The target is the bacterial small ribosomal subunit protein bS18: MKRDRRRSRRRVCSFCVDKVEHVDYKDVGKLRRYITERGKILPRRISGNCAKHQRQVTIAIKRARMIALLPYTAE

The starting binder is an antibody Fv, numbered sequentially along each chain: VH: QVQLVQSGAEVKKPGSSVKVSCKASGYTSTMFTFHWVRQAPGQGLEWMGWIATIFGDTQYNEKFKGRVTITADKSTSTAYMELSSLRSEDTAVYYCARYDRFRFYWGQGTTVTVSS VL: DIQMTQSPSSLSASVGDRVTITCKASQNIYNALAWYQQKPGKAPKSLISSASKLASGVPSRFSGSGSGTDFTLTISSLQPEDFATYFCQQLTSAYHTFGQGTKVEIK

The predicted pose of the binder on its target:
Amino acid sequence: MKRDRRRSRRRVCSFCVDKVEHVDYKDVGKLRRYITERGKILPRRISGNCAKHQRQVTIAIKRARMIALLPYTAE
Amino acid sequence: QVQLVQSGAEVKKPGSSVKVSCKASGYTSTMFTFHWVRQAPGQGLEWMGWIATIFGDTQYNEKFKGRVTITADKSTSTAYMELSSLRSEDTAVYYCARYDRFRFYWGQGTTVTVSS
Amino acid sequence: DIQMTQSPSSLSASVGDRVTITCKASQNIYNALAWYQQKPGKAPKSLISSASKLASGVPSRFSGSGSGTDFTLTISSLQPEDFATYFCQQLTSAYHTFGQGTKVEIK
């Protein structure tokens, strides 16, 4: 049976690998990996996050924006 | 217009505490973060910590571990920074700064002199 | 802990000169860098956010560029009111850090 690992191109949710239960909104360095240079939150297909952690990242980024830890979207 | 007015200069002895206030005016929102930054004579700016009043949350620079306490009173739009166990190295101008979504606004500074 | 290093620590210049100040981060801070101007006895004043975005009311002779670890503040034609100390600040974490400052003096 032939296996071709190059065909299975999946991004792995780094939060799952690291066993993160709750995404910390104060960890702005990590959160900035999930926003564009214009400040837009990356969609799940780009971030590679699982659905659970993508929801947590989105909430965390929005909270950080409210207290000046991360920028709002430019334009 | 947005203004931050800090309490007046203080002269303190080593081992005592100081509490600096920072009153914001011209704001209508209770969702704000106050940052505290100090500057020793002839030195650069050193971040001390912040308080996010909407979440009741704080973050401190570990350098000050246990000596700094930042609080806020939403009803008066006033933030406070208390530094305990003062040393001569704590002689500095202490600034508060507030974010209003567009930029940081800085208070005028409060000079704290620690001498025996 | 992210360290910010400015160059030069001081410089002398004349009115009309082009002035360039650099700021280097010990690790990638993306575009999360702010520039401030401070005159003696005064609080810092915001000049630039997000590495290149000019704050409201700041003259267009000020500009910022860079991303990652290397950042530049440029004053295209120095004016008398620009003699001051300039600081950069990283904003990639809740632990904000400042550069040591660059003093711009009259020649």

The site combines helical target residues R32, R63, M66 and I67 with loop residues Y25, K26, A68 and L69. The heavy chain covers most of it, while the light chain meets R32. Structures and outcomes alike come from computer prediction, with nothing measured at the bench.

The first candidate combines heavy-chain R to Y at position 101 with light-chain T to Y at position 92 and A to S at position 94. It is more likely to bind, by the model, and becomes the incumbent. The pose shifts, and where the arginine only grazed the target, Y101 lies along target A68 to P71, hydrogen-bonding to R32 and the A68 backbone. Light-chain Y92 adds contact with target G29 and a backbone hydrogen bond to R32, and S94 bonds to the target K26 backbone. The credit cannot be divided.

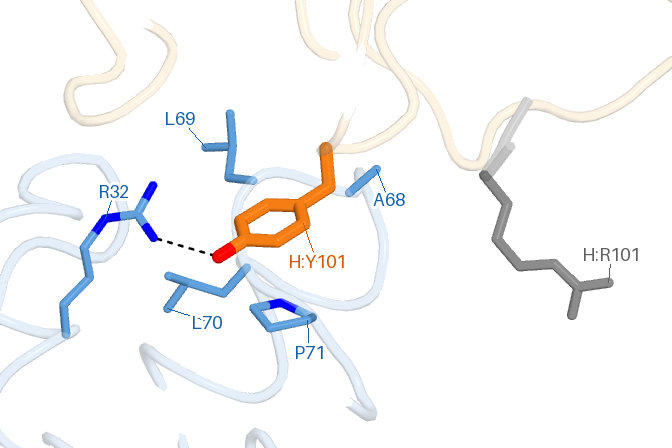
Heavy-chain R to Y at position 101 by target R32 and A68 to P71, the old binder overlaid on the new pose (old side chain gray, new orange, target blue). Here and below, any dashes link polar atoms that lie close in one sampled model; a bond that most other predictions lack is treated as absent in the text.

Light-chain Y to L at position 92, in CDR-L3, is predicted to be deleterious. Leucine still touches target G29 and R32, but the backbone hydrogen bonds from light-chain 91 and 92 to R32 disappear. An aromatic face probably suits the flat guanidinium better.

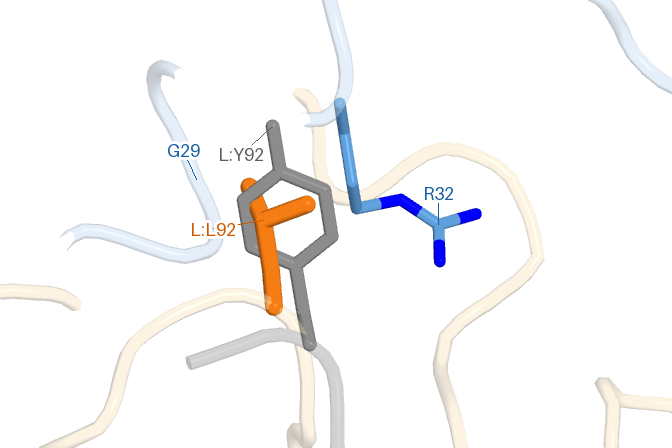
Light-chain Y to L at position 92, beside target G29 and R32.

With light-chain Y to S at position 92, the Fv is less likely to bind, by the model. No reliable pose emerges, so the contacts cannot be read, though a hydroxyl alone seems a poor substitute for tyrosine.

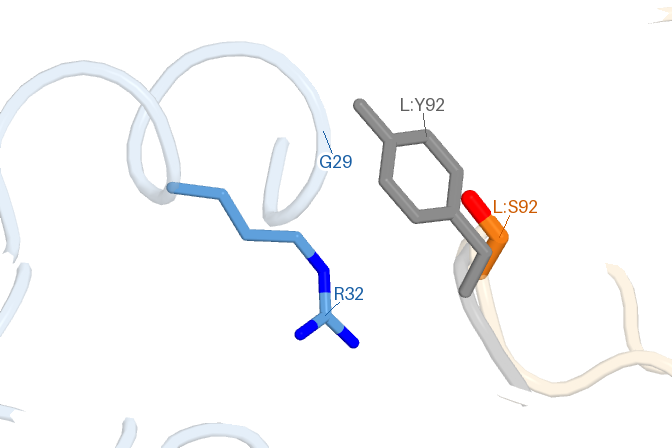
Light-chain Y to S at position 92, overlaid on the incumbent's pose by target G29 and R32.

Next come heavy-chain M to K at position 31 and Y to P at position 101, with light-chain Y to S at position 30. The set is predicted to be strongly beneficial and becomes the incumbent. Heavy-chain P101 gives up the tyrosine's hydrogen bonds but keeps target A68, L70 and P71, while heavy-chain Y99 and F102 gain contact with A68 and P71, respectively. Proline may stiffen CDR-H3 usefully, though its effect is not isolated. Heavy-chain K31 only brushes target M66, which methionine lay against, and light-chain 30 has no lasting contact either way.

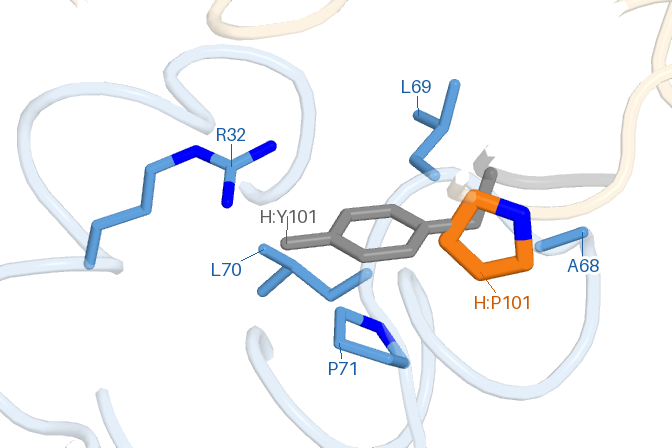
Heavy-chain Y to P at position 101, with target R32 and A68 to P71.

Heavy-chain Y to N at position 99 and F to L at position 102, plus light-chain S to G at position 94, are predicted to be deleterious. Heavy-chain N99 trades packing on target A68 and L69 for a hydrogen bond to the A68 backbone, L102 leaves P71 and E75, and light-chain G94 cannot make the serine's bond to K26. Target E75, the C-terminal residue, also loses the incumbent's salt bridge from heavy-chain R103 and hydrogen bonds from light-chain S49 and S50.

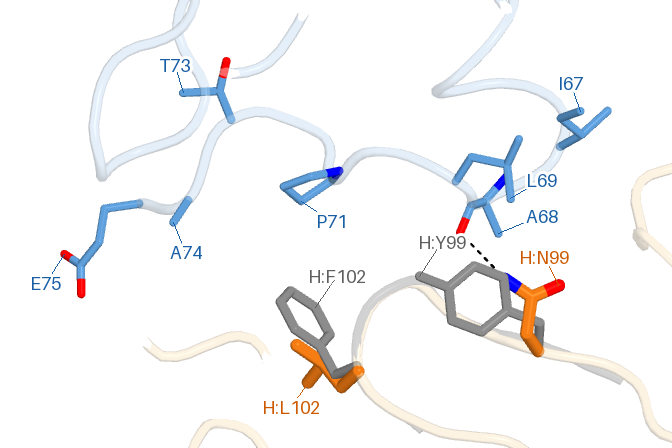
Heavy-chain Y to N at position 99 and F to L at position 102, near target A68, L69, P71 and E75.

Another candidate carries heavy-chain F to I at position 55 and P to R at position 101, with light-chain S to A at framework position 49. The model finds it far less likely to bind. The smaller heavy-chain I55 keeps target Y25 and I67 but misses R63 and M66, and R101 abandons the proline's nonpolar patch. Light-chain A49 has no hydroxyl for target E75, which loses other partners too.

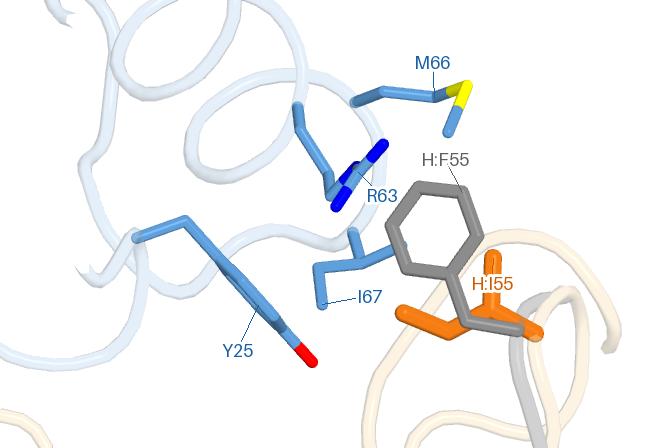
Heavy-chain F to I at position 55, facing target Y25, R63, M66 and I67.

Heavy-chain T to L at position 33, in CDR-H1, is predicted to be deleterious. Leucine contacts target I67 and L69 but forfeits the threonine's hydrogen bond to the I67 backbone, and heavy-chain Y99 and P101 lose some packing. Extra hydrophobic bulk apparently does not repay that.

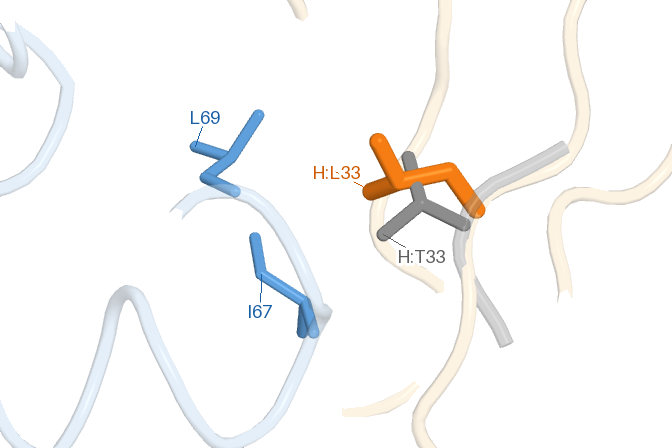
Heavy-chain T to L at position 33, against target I67 and L69.

Heavy-chain F to R at position 102 and R to S at position 103, with light-chain K to R at position 53, leave the Fv much less likely to bind, by the model. All the original residues touched target E75, and none of the replacements holds any contact. Nearby positive charge seems no substitute for a well-placed salt bridge.

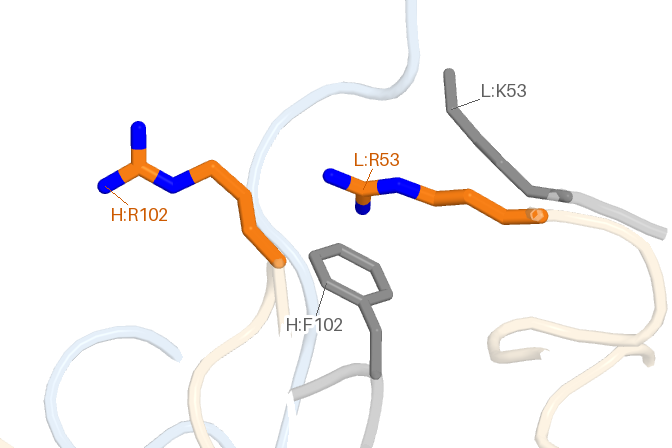
Heavy-chain F to R at position 102 and light-chain K to R at position 53, the old binder overlaid on the new pose, with no target residue near enough to show.

Light-chain S to L at position 93 is predicted to be neutral, so the incumbent stays. Serine had no consistent partner, and leucine merely skims target V28 and G29, while light-chain Y92 slips off G29. The position looks peripheral.

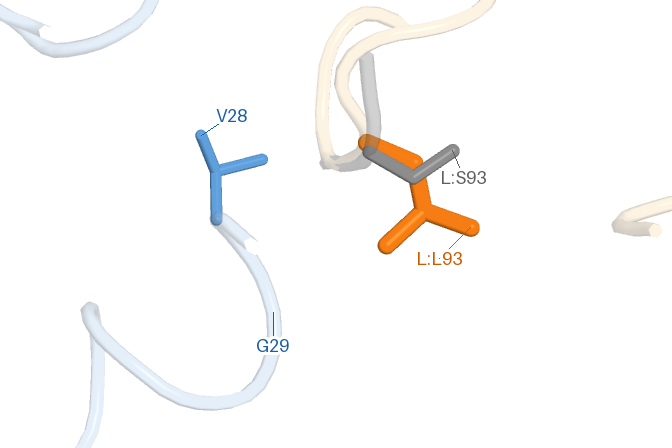
Light-chain S to L at position 93, near target V28 and G29.

Heavy-chain D to P at position 57, together with light-chain L to A at position 91 and Y to K at position 92, is predicted to be strongly deleterious. Proline removes the hydrogen bond to target Y25, and heavy-chain T58 loses its backbone bond to K26. Both light-chain positions keep their backbone bonds to target R32, but K92 loses G29 and sets like charges together. Either region could be responsible.

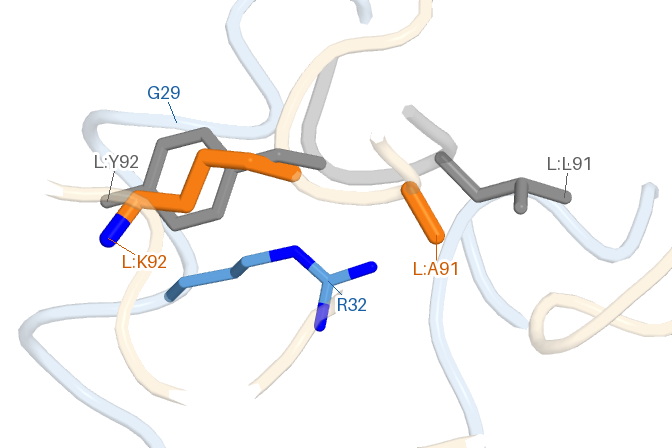
Light-chain L to A at position 91 and Y to K at position 92, by target G29 and R32.

On its own, heavy-chain R to S at position 103 makes binding far less likely, by the model. The salt bridge to target E75 goes, as do the contacts of heavy-chain F102 and light-chain S49 with that residue. The arginine probably anchors the acidic tail for its neighbours.

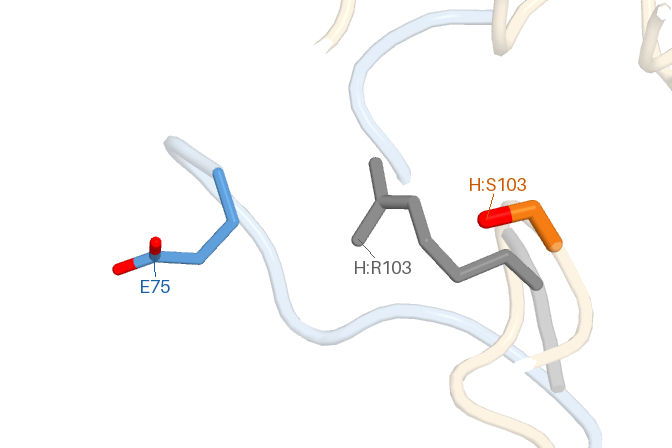
Heavy-chain R to S at position 103, with target E75.

For heavy-chain F to Y at position 102, the prediction is deleterious. The ring stays on target P71 and E75, and the hydroxyl adds hydrogen bonds to the T73 and E75 backbone, so the contacts do not explain the result.

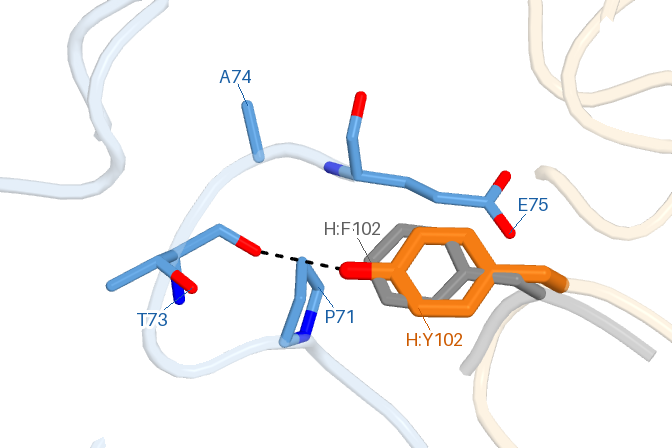
Heavy-chain F to Y at position 102, among target P71 and T73 to E75.

A candidate with heavy-chain F to Y at position 32, T to L at position 33 and R to E at position 103 is less likely to bind, by the model. Y32 gains target I67 and A68, but L33 again drops the bond to I67, and E103 cannot pair with the like-charged E75. Why this costs less than serine alone at 103 is unclear.

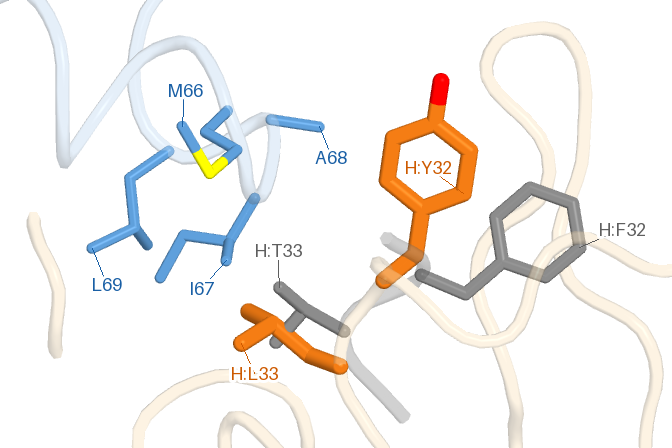
Heavy-chain F to Y at position 32 and T to L at position 33, beside target M66 to L69.

Heavy-chain T to V at position 33 is predicted to be deleterious. Valine touches target I67 without bonding to its backbone. Since it nearly matches threonine in shape, the missing hydroxyl is the likely cause, here and with leucine.

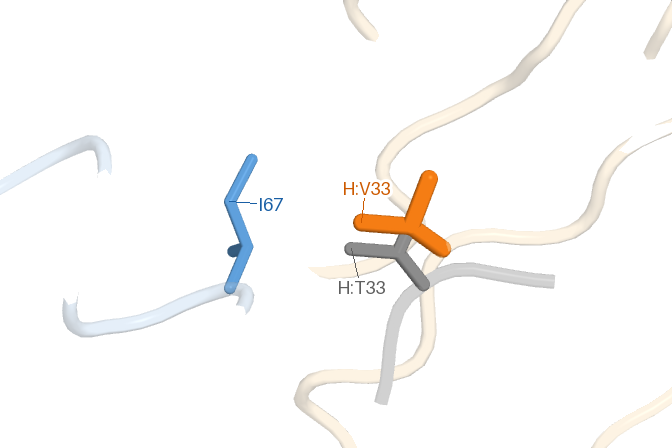
Heavy-chain T to V at position 33, next to target I67.

Heavy-chain Y to L at position 99 is predicted to be beneficial and gives a new incumbent. Leucine retains target A68 and L69, and heavy-chain W50 gains Y25. A compact nonpolar side chain may seat better here, keeping the packing that asparagine lost.

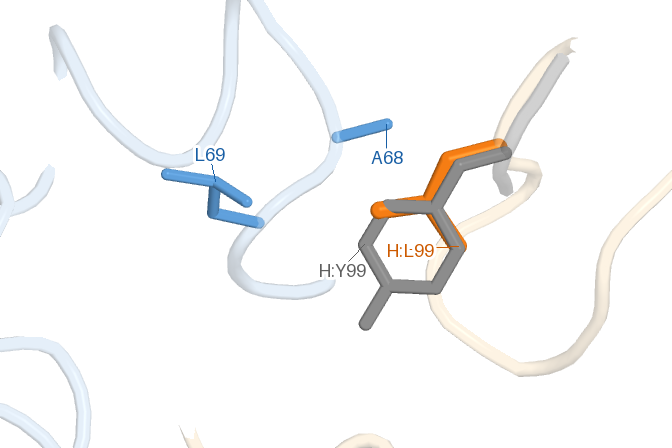
Heavy-chain Y to L at position 99, against target A68 and L69.

This is the best design overall, far more likely to bind than the start, by the model, and its interface is confidently predicted. It carries forward heavy-chain K31, L99 and P101 and light-chain S30, Y92 and S94: VH: QVQLVQSGAEVKKPGSSVKVSCKASGYTSTKFTFHWVRQAPGQGLEWMGWIATIFGDTQYNEKFKGRVTITADKSTSTAYMELSSLRSEDTAVYYCARLDPFRFYWGQGTTVTVSS VL: DIQMTQSPSSLSASVGDRVTITCKASQNISNALAWYQQKPGKAPKSLISSASKLASGVPSRFSGSGSGTDFTLTISSLQPEDFATYFCQQLYSSYHTFGQGTKVEIK

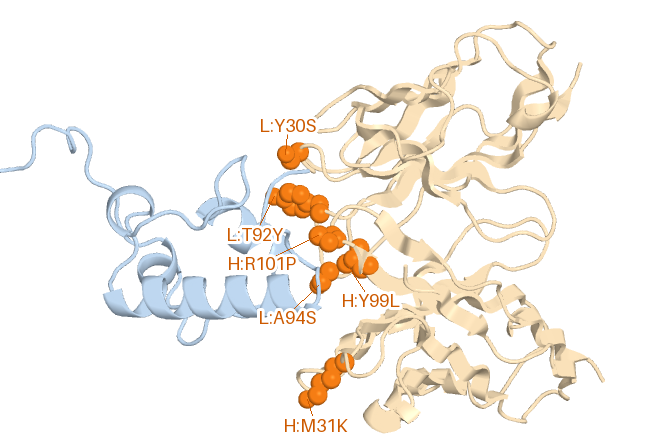
The final complex, with the target pale blue, the binder pale orange and side chains that differ from the start as orange spheres.

The predictions favor a nonpolar centre with polar anchors around it. Heavy-chain W50 and F55 spread aromatic rings over target Y25 and I67, while compact L99 and P101 and aromatic F102 follow the loop from A68 to P71. Target E75 wants arginine at heavy-chain 103, supported by light-chain S49, S50 and K53, and target R32 prefers tyrosine at light-chain 92. Heavy-chain D57 and T58 and light-chain S94 supply hydrogen bonds to target Y25 and K26. Threonine is favored at heavy-chain 33, although its hydrogen bond is not among the final model's contacts.

The mutations to avoid, by the model, are those that remove the charge at heavy-chain 103, take the ring from light-chain 92, make heavy-chain 33 purely hydrophobic or add a hydroxyl to heavy-chain F102.